The target is the nitroimidazole reductase NimA from Bacteroidota, a member of the pyridoxamine 5'-phosphate oxidase superfamily. Its site combines a helical face, neighbouring strands and several loops.

Target sequence: MTDLTSSEVLNILNDNYTGHLGFTVEGNPFVLPISYYYDKEEHAIISYSAEGHKIDAMRKNPSASLFIAEVQSVYNWQSVLVHGTFEELKGTDAKQRLHQFTEGIQSIIQNKEDRETEFISEFSSKGYSHGVPVVYRIKILKITGKRKET

The starting design is a 73-residue helical minibinder: MTEEEFDRKYDRLFDMADKIVDEAAEKYDNVKDQYRYIQRAAREAVAKIDDPDSRRYLAGLAMIIFMDAQFGY

Modelled complex:
């Protein structure tokens, strides 16, 4: 197991669009999946969410993490851990960043091939949108990366 | 385009995408059928839009809203 270089860390951030968001509620840790886009110019994670539990929590305590893992096998994997702070975006800036986010994710999905978007497992789920957009960033304080390669 | 015109345009596009996702959830119980509905409804909606950027945005935004709804906690 070795540390990733800065370049390797950024490649993993750029090549993915989902990760596991860490946040706290009154000192208790929570982890949930999110979609994201890495903004290299601002060195920040951009994301979208409807109003809900994670947004309420991060408004109260902005300390957050994002974990991305690419696992091919027990002998071949890499991961990135981002530590940062939540910042909710407002107004026209939020809409501009949502547009940037949307374009960024579509590009990544297209590069990762339609096969991933066509490989959707069937779950019995009704995922209603609540119609109130929350656009936010995670301003990155620290990034670490690890890999295992044999 | 003025800031106000930009805001109204993108608010409208977001509302269109949001409605498509909600319709999919109302019509179907499983993720695969919801996804298929969203793709079809987005394709129909974009056919009425002349601006290429707005077409790409609407289609992509519907998918992003759908993914967030699937992650919901």
């Amino acid at each position: 197991m070795t540390d990733l270089t800065s370049s390797e860390v950024l490649n993993i951030l750029n090549d993915n669009y989902t990760g596991h968001l860490g946040f706290t509620v009154e000192g208790n840790p929570f982890v949930l999946p999110i979609s994201y886009y890495y903004d290299k110019e601002e060195h920040a994670i951009i994301s979208y969410s409807a109003e809900g539990h994670k947004i309420d929590a991060m408004r109260k305590n902005p300390s957050a993490s994002l974990f991305i893992a690419e696992v091919q096998s027990v002998y071949n994997w890499q991961s990135v851990l981002v530590h940062g702070t939540f910042e909710e975006l407002k107004g026209t800036d939020a809409k501009q960043r949502l547009h940037q986010f949307t374009e960024g994710i579509q590009s990544i999905i297209q590069n990762k091939e339609d096969r991933e978007t066509e490989f959707i497992s069937e779950f019995s789920s009704k995922g209603y949108s609540h119609g109130v957009p929350v656009v936010y960033r995670i301003k990155i304080l620290k990034i670490t990366g690890k890999r295992k390669e044999t | 385009m003025t800031e106000e015109e930009f805001d109204r345009k993108y608010d409208r596009l977001f509302d269109m995408a949001d409605k498509i996702v909600d319709e999919a959830a109302e019509k179907y119980d499983n993720v695969k059928d919801q996804y298929r509905y969203i793709q079809r409804a987005a394709r129909e909606a974009v056919a009425k839009i002349d601006d290429p950027d707005s077409r790409r945005y609407l289609a992509g935004l519907a998918m992003i809203i759908f993914m967030d709804a699937q992650f919901g906690y």

All structures and outcomes here are computed predictions, not measurements. Each step mutates the current lead, the best binder so far, and mutations carry forward only when they improve it.

## Step 1: Position 6

Q: Binder Phe6, in helix 1, rests against target Thr92, Lys95 and Gln96. Would you expect Phe6→Trp to destabilise the complex?

A: Yes, it is predicted to be destabilised. Tryptophan keeps no steady contact, suggesting that its larger ring fits this surface poorly.

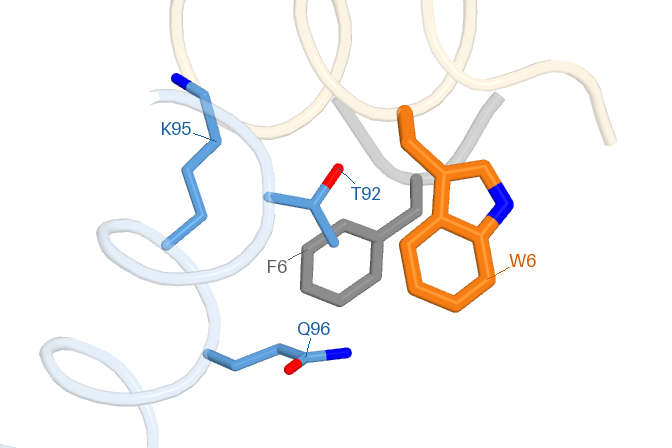
Phe6→Trp near target Thr92, Lys95 and Gln96, with the old side chain gray, the new one orange and target residues blue. The close-ups each come from a single predicted structure, whose polar contacts are dashed; only those that persist from model to model count as bonds in the text.

## Step 2: Positions 22, 25, 67 and 68

Q: Binder Asp22 hydrogen-bonds to target Ser129, Ala25 meets target Lys126 and Tyr128, Met67 touches target Tyr17, and Asp68 contacts target Tyr48, Ser49, Ala50 and Lys54. Do Asp22→Ala, Ala25→Ile, Met67→Leu and Asp68→Glu together improve or worsen binding?

A: Neither; the prediction looks neutral. Ala22 and Ile25 touch target Tyr128, Leu67 keeps target Tyr17, and Glu68 retains the salt bridge to target Lys54. New packing may offset lost hydrogen bonds.

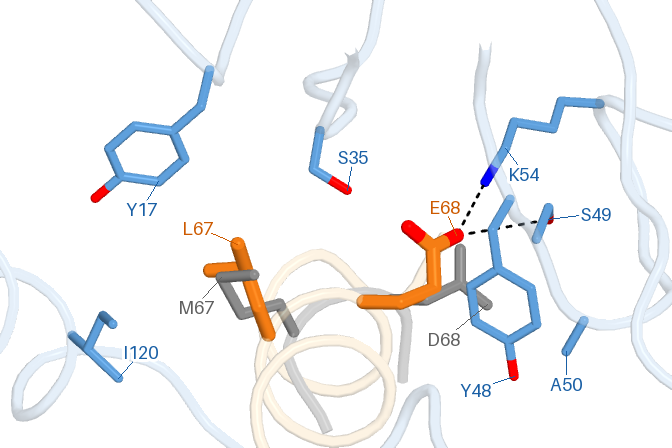
Asp68→Glu and Met67→Leu near target Tyr17, Tyr48 and Lys54.

## Step 3: Position 34

Q: Binder Gln34, in helix 2, grazes target Ser125, Lys126 and Gly127. Should I prioritize Gln34→Leu?

A: No, predicted binding falls. The binder cannot be placed reliably, so contacts offer no explanation.

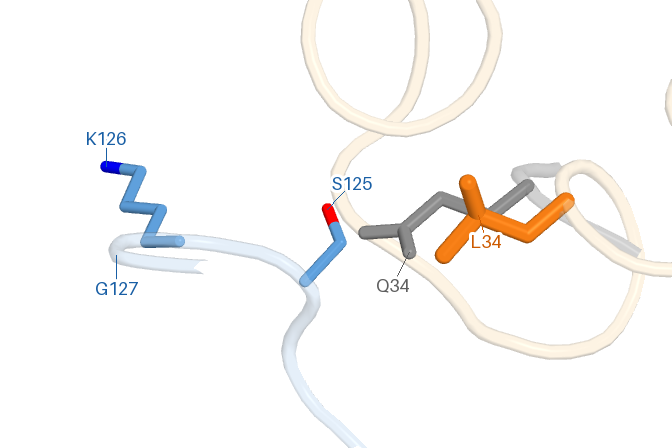
Gln34→Leu near target Ser125, Lys126 and Gly127.

## Step 4: Positions 14 and 71

Q: Binder Phe14, in helix 1, lies against target Tyr48, Gly131 and Pro133, while Phe71, in helix 3, covers target Pro33 to Ser35. Rate Phe14→Ile with Phe71→Leu: helps, hurts, or neutral?

A: It hurts predicted binding and leaves the pose uncertain. Smaller side chains may underfill these patches, though either mutation could be responsible.

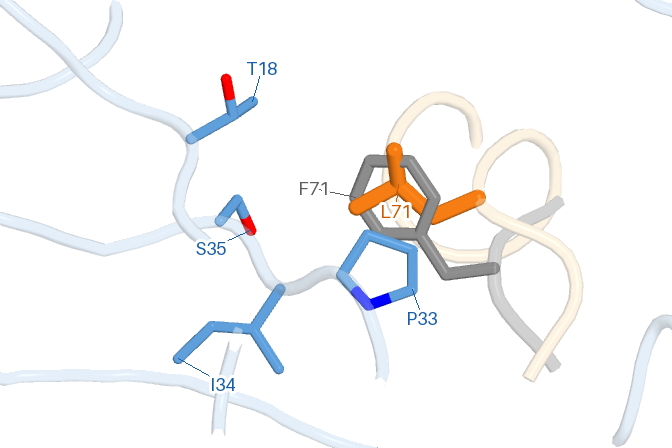
Phe71→Leu near target Thr18, Pro33, Ile34 and Ser35.

## Step 5: Positions 64 and 68

Q: In binder helix 3, Ile64 nestles against target Tyr48, Phe101 and Thr102, and Asp68 pairs with target Lys54. Is Ile64→Val with Asp68→Glu likely to harm binding?

A: Yes, harm is predicted, and no dependable pose emerges. Glu68 appears in the neutral step 2, so suspicion leans toward valine's reduced packing, though neither mutation is tested alone.

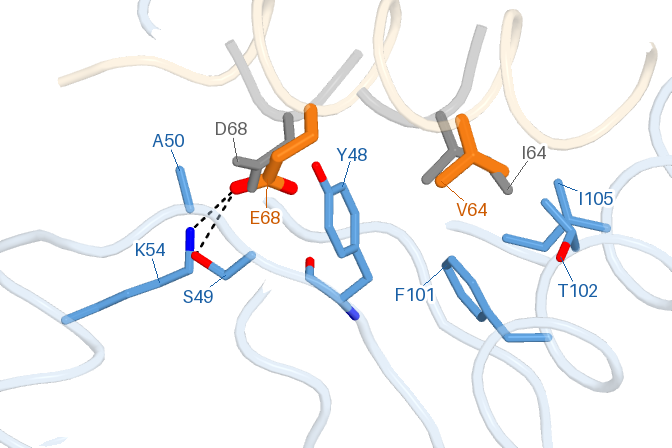
Ile64→Val and Asp68→Glu near target Tyr48, Lys54 and Phe101.

## Step 6: Positions 25 and 29

Q: Binder Ala25 touches target Tyr128 and Lys126, and the binder's loop residue Asp29 forms a salt bridge with that lysine. After Ala25→Leu and Asp29→Ala, does the binder attach better?

A: No, it is predicted to attach less well, in an unclear position. Losing the charge pair or crowding the target loop could explain this.

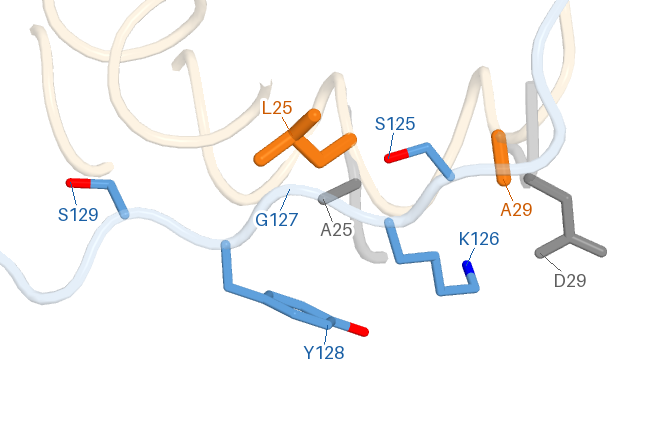
Ala25→Leu and Asp29→Ala, laid onto the earlier design's pose, near target Lys126 and Tyr128.

## Step 7: Position 34

Q: Binder Gln34 only brushes target Ser125 to Gly127. Would you expect Gln34→His to destabilise the complex?

A: Yes, the modelled complex is destabilised, with no trustworthy pose. Since leucine also fares worse, glutamine may have a role that its sparse contacts do not reveal.

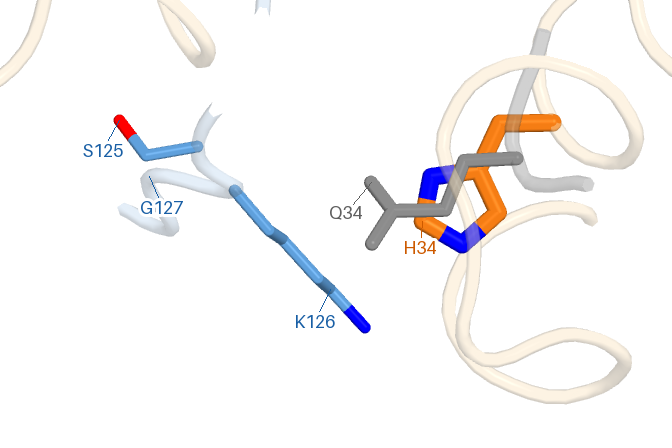
Gln34→His near target Ser125, Lys126 and Gly127.

## Step 8: Positions 14, 28, 35 and 73

Q: Binder Phe14 meets the target's Tyr48 patch, Tyr28 skims target Lys126, Tyr35 touches target Thr117 and Ile120, and Tyr73 touches target Leu32. Do Phe14→Ile, Tyr28→Thr, Tyr35→Ser and Tyr73→Met improve or worsen binding?

A: They greatly worsen predicted binding, and the pose is unresolved. Removing four aromatic rings probably costs packing. Phe14→Ile recurs from step 4 but is not isolated.

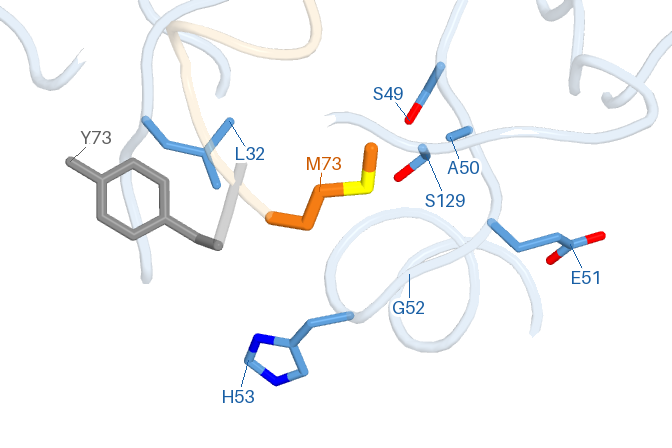
Tyr73→Met near target Leu32, Ala50 and His53.

## Step 9: Position 22

Q: Binder Asp22, in helix 1, hydrogen-bonds to the backbone of target Ser129. Should I prioritize Asp22→Ala alone?

A: Yes, predicted binding rises, and this becomes the current lead. Ala22 sits against target Tyr128 and His130, while binder Asp18 gains a hydrogen bond to that tyrosine. A small, uncharged side chain may let the loop settle closer. The other mutations in step 2 apparently cancel this benefit.

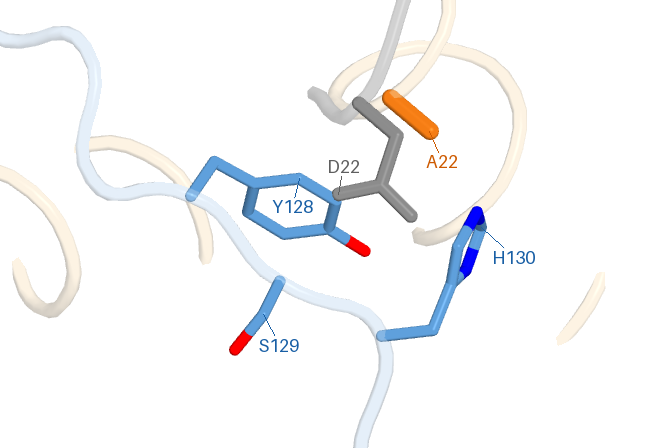
Asp22→Ala near target Tyr128, Ser129 and His130.

## Step 10: Positions 7 and 53

Q: Binder Asp7 hydrogen-bonds to target Thr92 and pairs with target Lys95. Binder Asp53, in helix 3, hydrogen-bonds to target His99, near target Glu103. Rate Asp7→Glu with Asp53→Leu: helps, hurts, or neutral?

A: It hurts predicted binding badly. Glu7 keeps its partners, but Leu53 has no steady contact. Losing the histidine bond plausibly outweighs any relief of charge repulsion, although Glu7 may contribute.

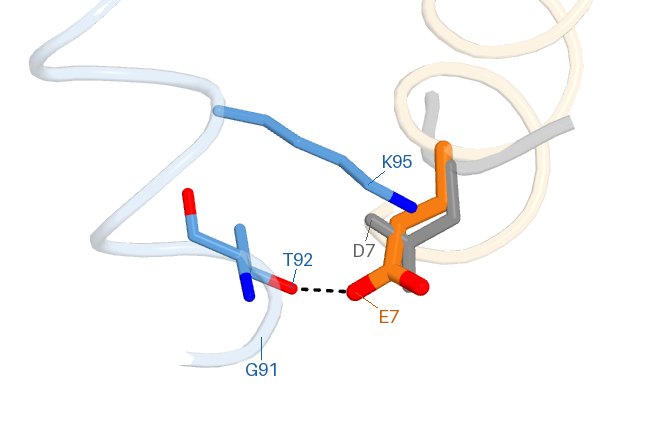
Asp7→Glu near target Gly91, Thr92 and Lys95.

## Step 11: Positions 14, 18, 22 and 31

Q: Binder Phe14 touches target Tyr48 and Pro133, Asp18 and Ala22 engage target Tyr128 and His130, and Val31 lies along the loop around target Phe123. Are Phe14→Tyr, Asp18→Met, Ala22→Ser and Val31→Ser likely to harm binding?

A: Yes, they are predicted to be harmful. Tyr14 adds a hydrogen bond to target Tyr48, but Met18 loses the aspartate's hydrogen bonds and both serines hardly reach the target. A looser hold on the loop is the likely cost.

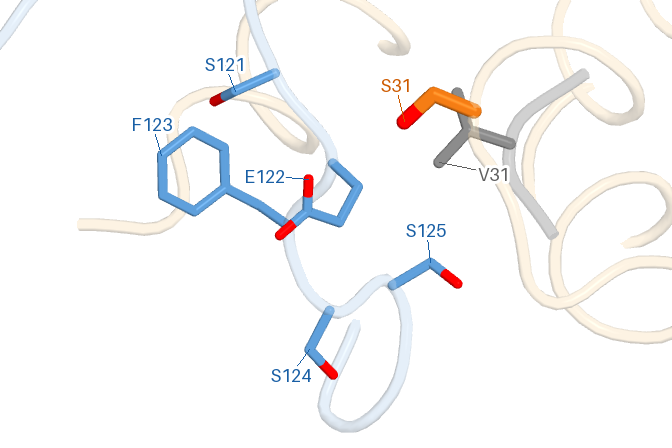
Val31→Ser near target Ser121, Phe123 and Ser125.

## Step 12: Position 30

Q: Binder Asn30, in a loop, has no lasting target contact. Could you say whether the binder attaches better after Asn30→Thr?

A: No, it is predicted to attach about as before. Threonine also stays clear of the target, which probably explains this.

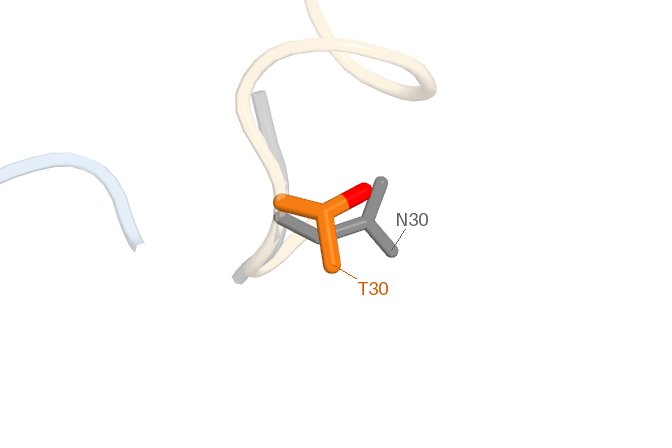
Asn30→Thr, with no target residue close enough to draw.

## Step 13: Positions 21 and 57

Q: Binder Val21, in helix 1, touches target Tyr128, and Tyr57, in helix 3, leans on target His99 and Thr102. Would you expect Val21→Leu with Tyr57→Asp to destabilise the complex?

A: Yes, severe destabilisation is predicted, without a reliable pose. Trading an aromatic ring for a short acid probably removes packing, and leucine may also crowd the loop.

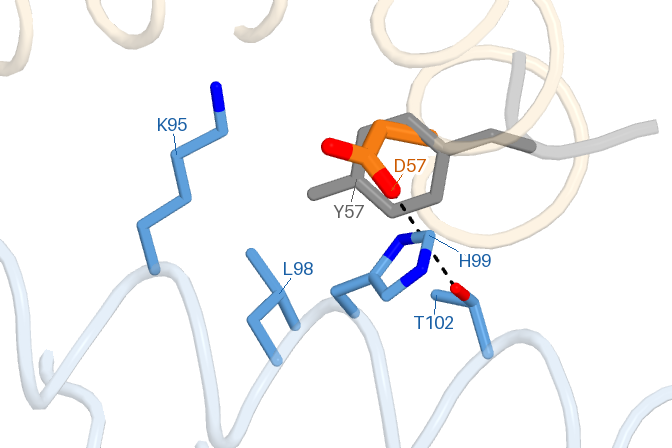
Tyr57→Asp near target Leu98, His99 and Thr102.

## Step 14: Positions 7 and 10

Q: In binder helix 1, Asp7 engages target Thr92 and Lys95, and Tyr10 touches target His99. Does Asp7→Asn with Tyr10→Met improve or worsen binding?

A: It greatly improves predicted binding, and both mutations join the current lead. Asn7 gives up the salt bridge but keeps the hydrogen bond to target Thr92, and both new residues lie against target Lys95. Flexible methionine may suit the lysine's hydrocarbon stem, though the credit cannot be divided.

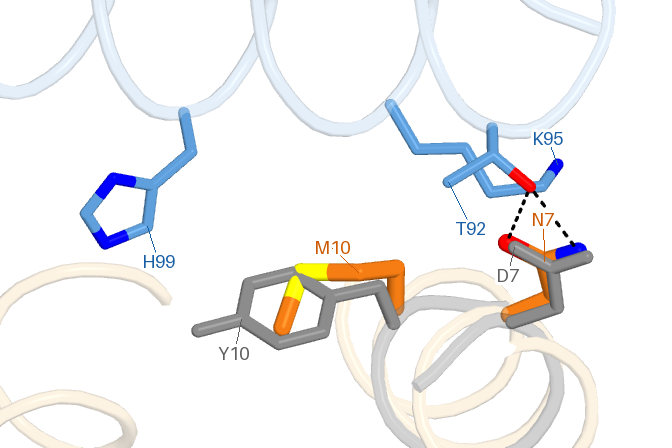
Asp7→Asn and Tyr10→Met near target Thr92, Lys95 and His99.

## Step 15: Positions 19, 53, 71 and 73

Q: In the current lead, Lys19 and Tyr73 lack steady contacts, Asp53 hydrogen-bonds to target His99, and Phe71 covers target Thr18 and Pro33 to Ser35. Should I prioritize combining Lys19→Asn, Asp53→Glu, Phe71→Gln and Tyr73→His?

A: Yes, predicted binding rises, and all four carry forward. Gln71 hydrogen-bonds to target Ser35, while His73 touches target Ala50 and forms backbone hydrogen bonds with target His53 and Lys54. Glu53 keeps its partner and Asn19 has none, so polar anchoring of the binder's tail is the likeliest explanation.

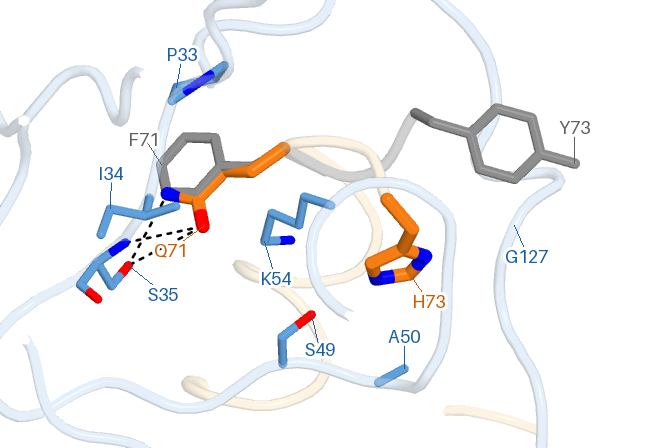
Phe71→Gln and Tyr73→His near target Ser35, Ala50 and Lys54.

## Step 16: Positions 10, 71, 72 and 73

Q: Binder Met10 touches target Lys95, while binder Gln71, Gly72 and His73 form hydrogen bonds involving target Ser35, His53 and Lys54. Rate Met10→Glu, Gln71→Phe, Gly72→Ser and His73→Tyr together: helps, hurts, or neutral?

A: The set hurts predicted binding. Glu10 still touches the lysine and Phe71 packs broadly, but Ser72 turns to target Lys126 and Tyr73 to target Leu32. The tail's lost hydrogen bonds probably matter more than its new contacts.

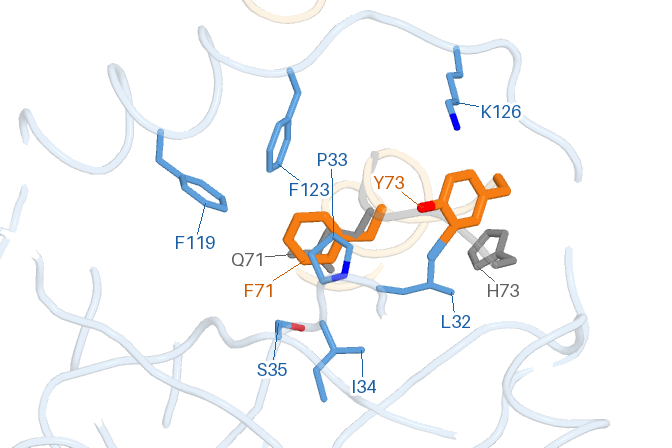
Gln71→Phe and His73→Tyr near target Leu32, Ser35 and Phe123.

## Step 17: Position 22

Q: Binder Ala22 rests on target Tyr128. Is Ala22→Gln likely to harm binding?

A: No, it is predicted to be neutral, so alanine stays. Glutamine keeps the tyrosine contact, suggesting that step 9 owes more to removing aspartate than to small size.

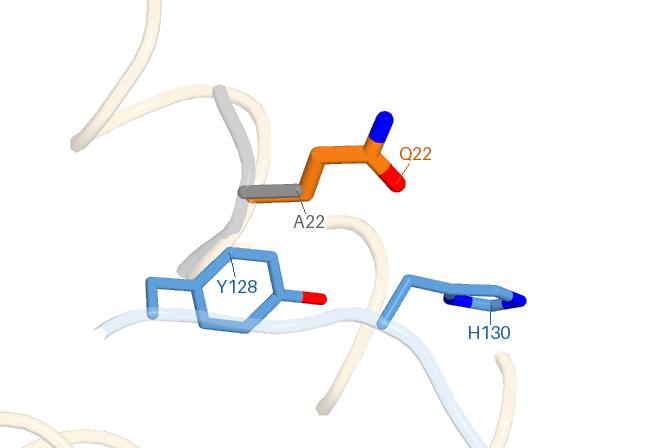
Ala22→Gln near target Tyr128 and His130.

## What the target wants

The best design comes from step 15 and is predicted to bind far better than the start. It carries Asp7→Asn, Tyr10→Met, Lys19→Asn, Asp22→Ala, Asp53→Glu, Phe71→Gln and Tyr73→His.

Final sequence: MTEEEFNRKMDRLFDMADNIVAEAAEKYDNVKDQYRYIQRAAREAVAKIDDPESRRYLAGLAMIIFMDAQQGH

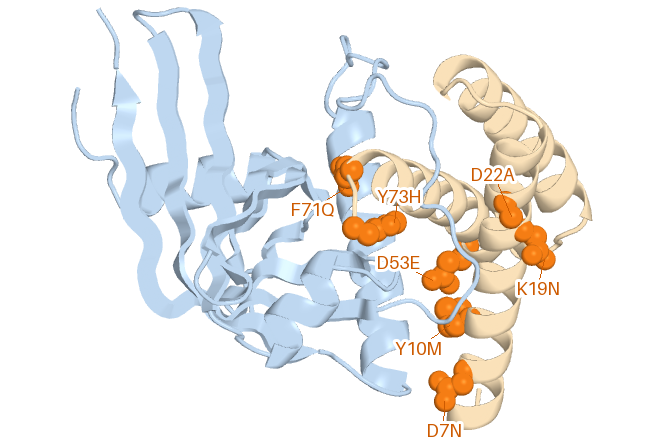
The final complex, with the target pale blue, the binder pale orange and side chains that differ from the start as orange spheres.

Along the target helix from Thr92 to Thr102, the predictions favor a binder with phenylalanine at 6, a neutral amide at 7 paired with methionine at 10, a hydrogen-bonding acid at 53 and tyrosine at 57. Around target Tyr48, they favor keeping the binder's hydrophobic Phe14 and Ile64. Near target Tyr128, they favor hydrogen bonds from binder Asp18 and an uncharged residue at 22 that packs against the ring. For the binder's tail, they favor Gln71, Gly72 and His73, which hydrogen-bond to target Ser35, His53 and Lys54.

The predictions argue against tryptophan at binder position 6, aspartate at 22, and leucine or histidine at 34. With less certainty, because the mutations come in groups, they also discourage shrinking the side chains at 14, 31, 57 and 64, or putting nonpolar residues at 18, 29 and 53.